An arginine on a loop of dihydrofolate reductase from Paenibacillus was the hub of the site addressed by this 121-residue nanobody. All structures and binding effects described here came from computational prediction, with no bench measurement behind them.

Target sequence: MKIALIAAIGKNGELGLNGDLPWKIPEDLKYFRTMTEGNVLVMGRKTFESIKKPLRNRTVIVVTTKQNYDIEIPGYQVMNTIGEVMEYCYKNNVSNLYVAGGGEMYKNFLAIADLMYLTRVDAEFEADTYFPIGEIEGGRLWRSVTTLPQTDLNSEYTYRFEVYER

Starting nanobody: EVQLVESGGGTVQPGGSLRLSCEVSGTIFDIYAMGWDRQAPGKQRELVATILSDGFAKYADSVKGRFAISRDKDKNTVYLEMNNLKPEDTAVYYCDVGLFDFRLKPFLYSWGQGTQVTVSS

Folding the sequences together gives this model.
Amino acid sequence: MKIALIAAIGKNGELGLNGDLPWKIPEDLKYFRTMTEGNVLVMGRKTFESIKKPLRNRTVIVVTTKQNYDIEIPGYQVMNTIGEVMEYCYKNNVSNLYVAGGGEMYKNFLAIADLMYLTRVDAEFEADTYFPIGEIEGGRLWRSVTTLPQTDLNSEYTYRFEVYER
Amino acid sequence: EVQLVESGGGTVQPGGSLRLSCEVSGTIFDIYAMGWDRQAPGKQRELVATILSDGFAKYADSVKGRFAISRDKDKNTVYLEMNNLKPEDTAVYYCDVGLFDFRLKPFLYSWGQGTQVTVSS
């Protein structure tokens, strides 16, 4: 099983402010949907609650410490720990586990992740949630293997897609 | 300043066992992960095992079922129990730790000097 982090981050690792993304980048949303479709996706409760439309054609695991937190959406499940997520994935012969935010979720999975799919937005934003970008520079054996430019040249933002592996 | 001291390496015959240990000192930061890497002669350094603060462990496929990682939270010590050792396990084994520093922003991994494991007939 491969564990992949997938995130879009600002220049300083900015992920979000008050549960919302600081930007709107349609190409990044399409990239996220394409990469995670047909796979298992894990995210934190705040990230789940920020999504306006349920994600289709994939299994979504929402991790929370809240008790009695229920989700009545087909394909969605609630779990409390990383160990529960991993146990589910092993039992179901999951090939790829994608980890979406927030910042605590990325920190919890980074040490065991095999891949990172990072969209690097070349701007600074006000944020209260951050990706642990220092791990990439001083982290455990990460290697950049691909950088793809934006294809939407009319975007408000300059960005690129990076892939890290180990 | 963080210090890592590996021990327990040595020479064993195929099928033998060793227990590596690594003591971590000098940190004021929370340790969120501990682990072992290895580098065989002429090969790239590779992950062997990682243990998270909640006790969840992940292993490289090549060692799964033969190696066991554990930690002693009271001593900031991580262990690697290596069983049924094979010639391909011959490498320098490095301890590492995942540290989190909110004030400095970067996550810091620190590696020890390593301990040699040699499996030869």

Numbering ran sequentially along each chain, without an antibody scheme. That arginine, target R140, formed salt bridges with binder D37 and D96 and hydrogen bonds with T50 and the backbones of W36 and A49. Nearby, CDR2 covered the target's hydrophobic I82, M86 and I112. Each round began from the reference, the best design up to then.

Round 1 tried Y32->G, L52->I and F107->S, which appeared to compromise predicted binding. In CDR1, glycine gave up the tyrosine's hydrogen bond to target E135. In CDR2, I52 kept target I82 but lost I112, and in CDR3 the small serine only grazed where phenylalanine had packed against target K107 and P132. New contacts from binder F102 and P106 apparently did not compensate.

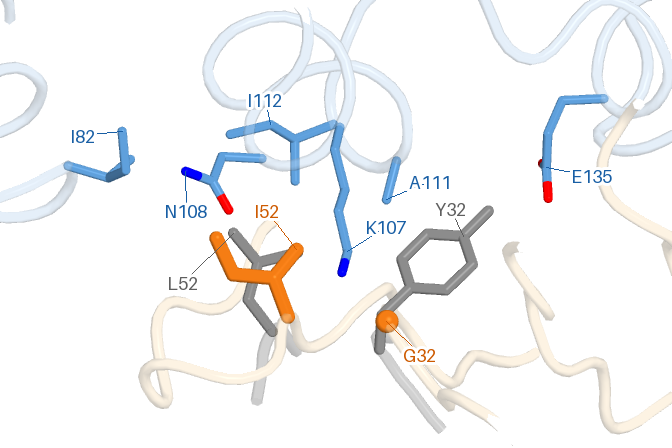
L52->I and Y32->G near target I82, I112 and E135, with old side chains gray, new ones orange and target residues blue. The close-ups each come from a single predicted structure, whose polar contacts are dashed; some don't hold up in repeat predictions, and the text doesn't count them.

In round 2, the variant with A33->R, T50->N and F100->Q was predicted to lose a great deal of affinity. R33 gained a salt bridge to target E135 and Q100 a hydrogen bond to K107, but N50 lacked the threonine's contacts with R140 and I112. The pose shifted, and binder L47 and D96 stopped packing on R140. Disturbing that hub probably outweighed the new polar bonds.

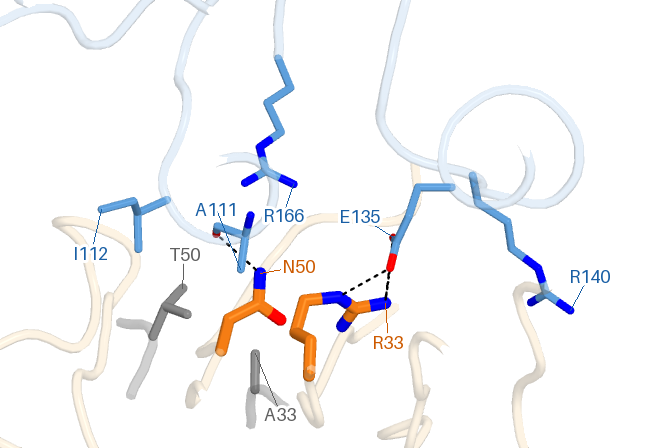
T50->N and A33->R beside target A111, I112, E135 and R140.

Round 3 tested F56->P alone, which made modelled binding much weaker. The CDR2 phenylalanine had rested on target M86 and I112, and without it no reliable pose emerged. Proline has little reach and constrains the backbone, so lost hydrophobic cover or a distorted loop could have been responsible.

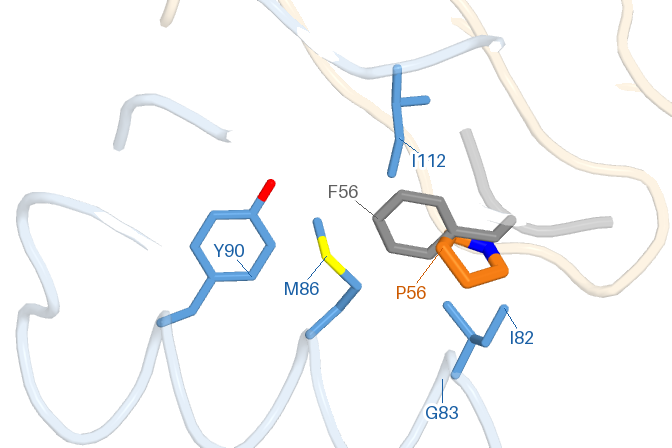
F56->P next to target M86, Y90 and I112.

After Y32->L and F107->E in round 4, the binder was expected to hold the target more loosely than the reference did. Leucine could not hydrogen-bond to target E135. Glutamate made no lasting contact where the aromatic ring had met K107 and P132, despite the lysine's opposite charge. Binder L47 also slipped off target L141.

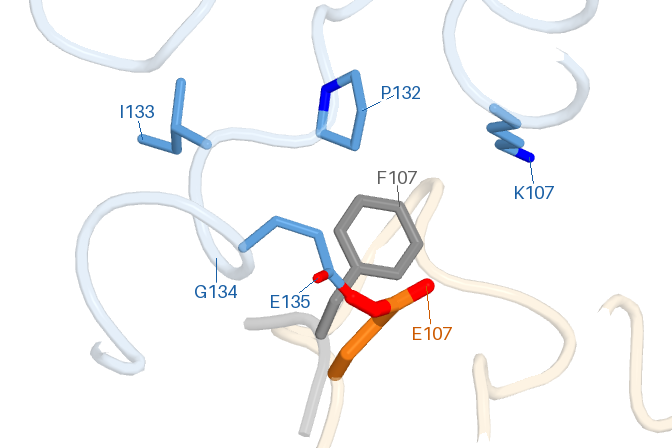
F107->E near target K107, P132 and E135.

In round 5, L52->M, F56->T and Y109->E made for a far worse binder in the prediction. No dependable pose was found. Binder L52 and F56 had covered the hydrophobic patch, while Y109 in CDR3 had lain against target E135 and R140. Removing two aromatic rings may have stripped too much packing, though the causes could not be separated.

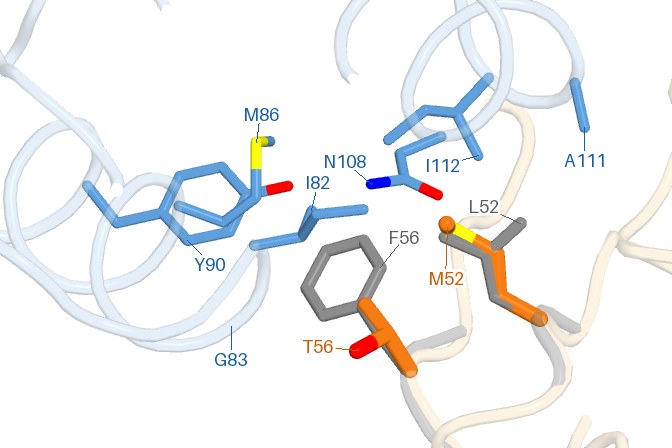
L52->M and F56->T overlaid on the earlier pose, by target I82, M86 and I112.

Round 6 introduced Y32->R, D54->E and G98->L, which appeared to boost predicted binding. R32 traded the hydrogen bond to target E135 for a salt bridge with E104 and a hydrogen bond to N108, partners suited to a long, positive side chain. L98 in CDR3 packed against target A111, where glycine had offered nothing, while E54 in CDR2 only brushed I82. No single substitution could be credited, and all three entered the new reference.

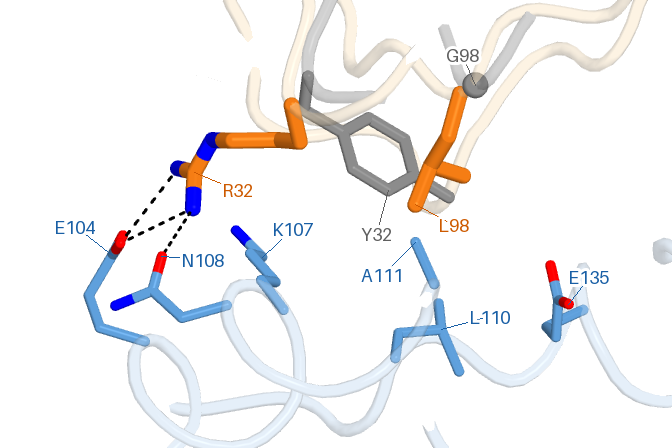
Y32->R and G98->L beside target E104, N108 and A111.

The round 7 variant, Y109->R, was predicted to lose affinity. Tyrosine had packed against target E135, G139 and R140. Arginine paired with E135 but brought positive charge close to target R166, and binder W36, D37 and L47 lost interactions with R140. The ring seemed more useful beside the hub than an extra salt bridge.

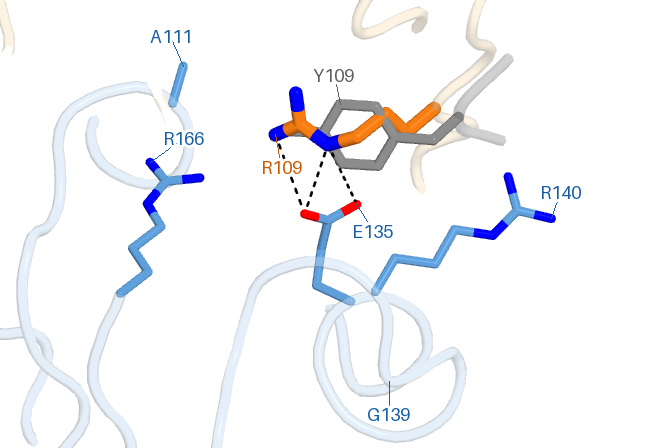
Y109->R among target E135, R140 and R166.

In round 8, F100->N and Y109->M made computed binding weaker. N100 in CDR3 barely reached target K107, which phenylalanine had packed against, and M109 found no steady partner. The backbone hydrogen bonds from binder W36 and A49 to target R140 disappeared, again suggesting that the tyrosine helped keep the hub in place.

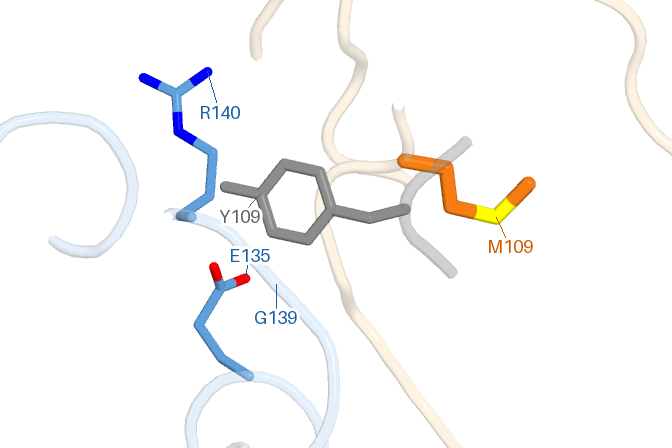
Y109->M near target E135, G139 and R140.

After T50->Y and Y109->K in round 9, the modelled binder held on far more loosely than the reference. It settled into no trustworthy pose. Both original residues had touched target R140. Tyrosine may have been too bulky for the threonine's place against A111, and lysine would have added positive charge beside the arginine.

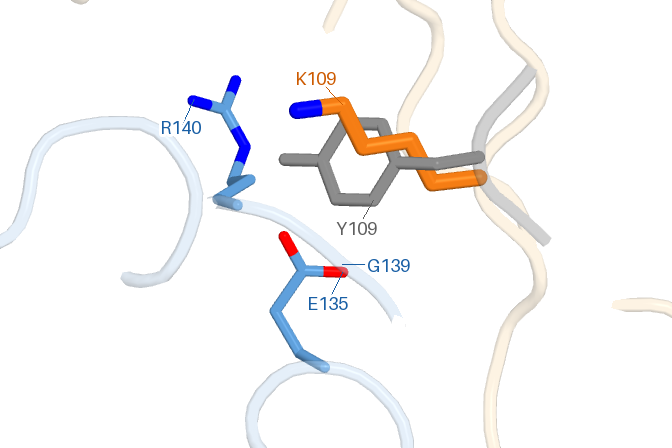
Y109->K by target E135, G139 and R140.

In round 10, R32->K and K58->N made for a much poorer predicted binder. The pose became too uncertain to read. K58 in CDR2 had packed on target I112, hydrogen-bonded to its backbone and paired with D114, a combination hard to match with short, neutral asparagine. Lysine at 32 kept the charge but lacked the branched tip with which arginine had engaged target E104 and N108.

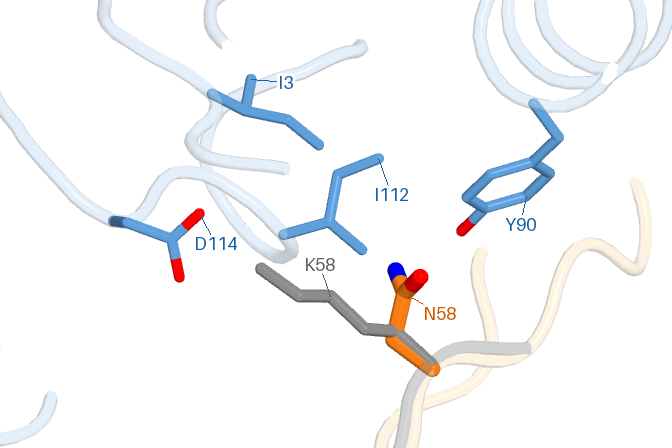
K58->N overlaid on the earlier pose, near target I112 and D114.

Round 11 tried D30->R and F100->D, which appeared to improve predicted binding. Position 30 in CDR1 had no steady contact before or after, and D100 only grazed target K107, giving up the ring's packing. The contacts did not explain the gain, although longer-range electrostatics may have contributed. Both substitutions were carried into the reference.

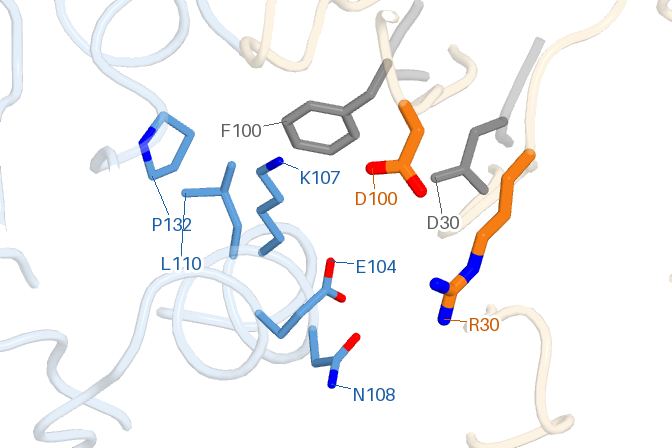
F100->D and D30->R, shown with target E104, K107 and N108.

In round 12, the variant with T50->R, L52->Y and L104->T was expected to lose much of its affinity. No convincing pose remained. Larger residues had replaced T50, against target A111, I112 and R140, and L52, against I82 and I112. Crowding and repulsion from R140 were plausible causes, whereas L104 in CDR3 had only skimmed target Y130.

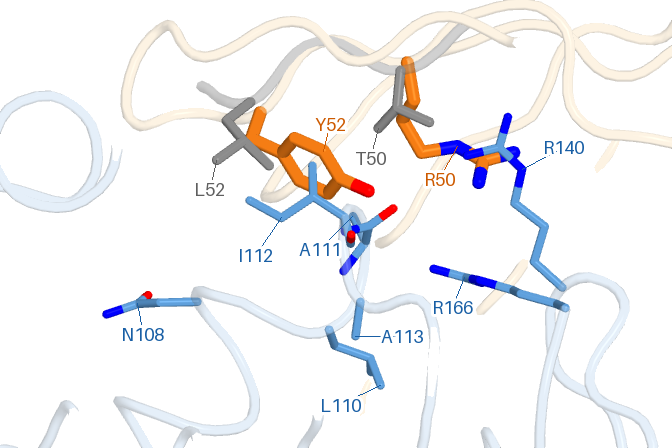
L52->Y and T50->R overlaid on the earlier pose, by target A111, I112 and R140.

Round 13 tested L108->Y alone, which made modelled binding stronger. The CDR3 leucine had made no lasting contact, and tyrosine itself just brushed target E135. However, binder Y109 gained a backbone hydrogen bond to E135 and W111 packed onto target G139, so the benefit was probably indirect, through better seating of neighboring residues. This became the reference.

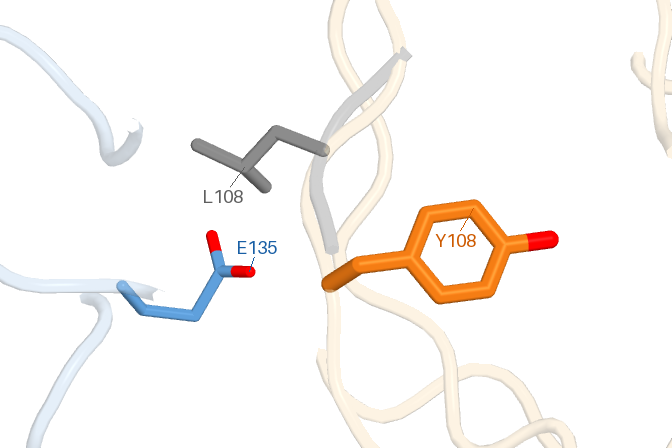
L108->Y near target E135, with the old binder overlaid on the new pose.

After A33->S, F56->Y and Y109->R in round 14, the binder was predicted to grip less tightly than the reference. S33, like alanine, scarcely met target A111, and Y56 kept M86 and I112 but lost Y90. R109 again paired with target E135 while approaching R166, and binder W36 and D37 again let go of R140. That echo of round 7 made position 109 the likeliest cause.

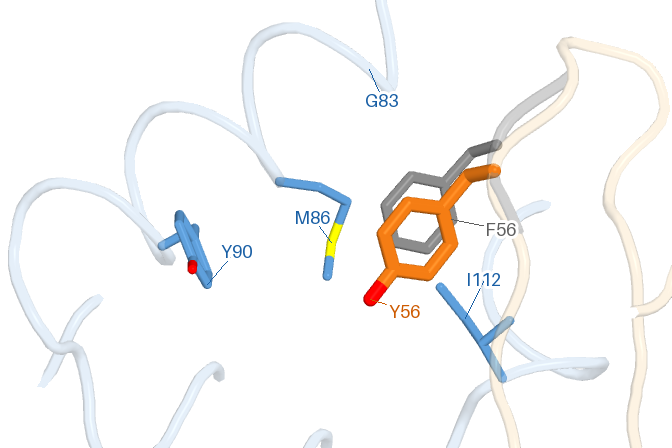
F56->Y beside target M86, Y90 and I112.

In round 15, R32->N, D96->W and L98->D made for a far worse binder by prediction. N32 lost target E104 and N108, and D98 lost the leucine's light touch on L110 and A111. W96 in CDR3 still packed on target R140 but could not form a salt bridge, and binder W36, D37 and L47 also lost contacts there. A new salt bridge from binder D100 to target K107 apparently fell well short of compensating.

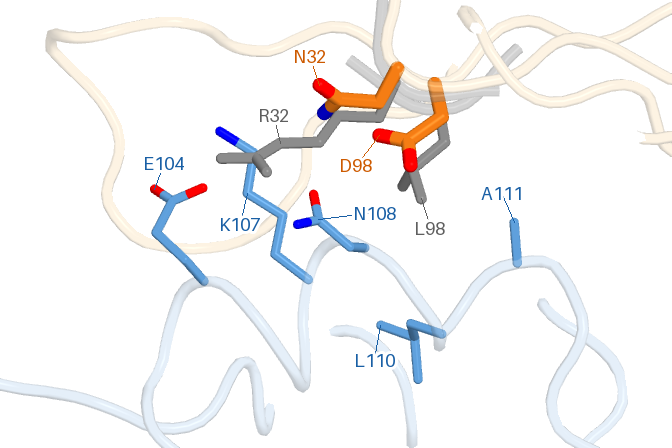
R32->N and L98->D near target E104, N108 and A111.

The best design overall came from round 13 and carried D30->R, Y32->R, D54->E, G98->L, F100->D and L108->Y. It was predicted to bind far better than the start, with a confidently modelled interface.

Final nanobody: EVQLVESGGGTVQPGGSLRLSCEVSGTIFRIRAMGWDRQAPGKQRELVATILSEGFAKYADSVKGRFAISRDKDKNTVYLEMNNLKPEDTAVYYCDVLLDDFRLKPFYYSWGQGTQVTVSS

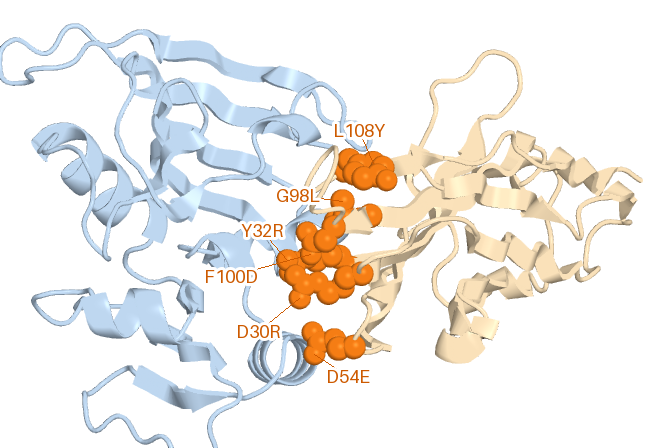
The final complex, with the target pale blue, the binder pale orange and side chains differing from the start as orange spheres.

Above all, the predictions favored an intact cradle around target R140: acidic binder D37 and D96, a small hydroxyl-bearing T50, backbone bonds from W36 and A49, and packing from L47 and aromatic Y109. On the target's I82, M86, Y90 and I112 patch, they favored hydrophobic L52 and F56, with a long, positive K58 reaching D114. The better designs also placed arginine at 32 toward target E104 and N108, kept an aromatic F107 against K107 and P132, and gained from tyrosine at 108.

The clearest things to avoid were proline at 56 and positive charge at 109. Bulk at 50 and small or charged residues at 107 also looked unfavorable, though these were tested only in combination. New salt bridges did not pay in the predictions when they came at the expense of the contacts around target R140.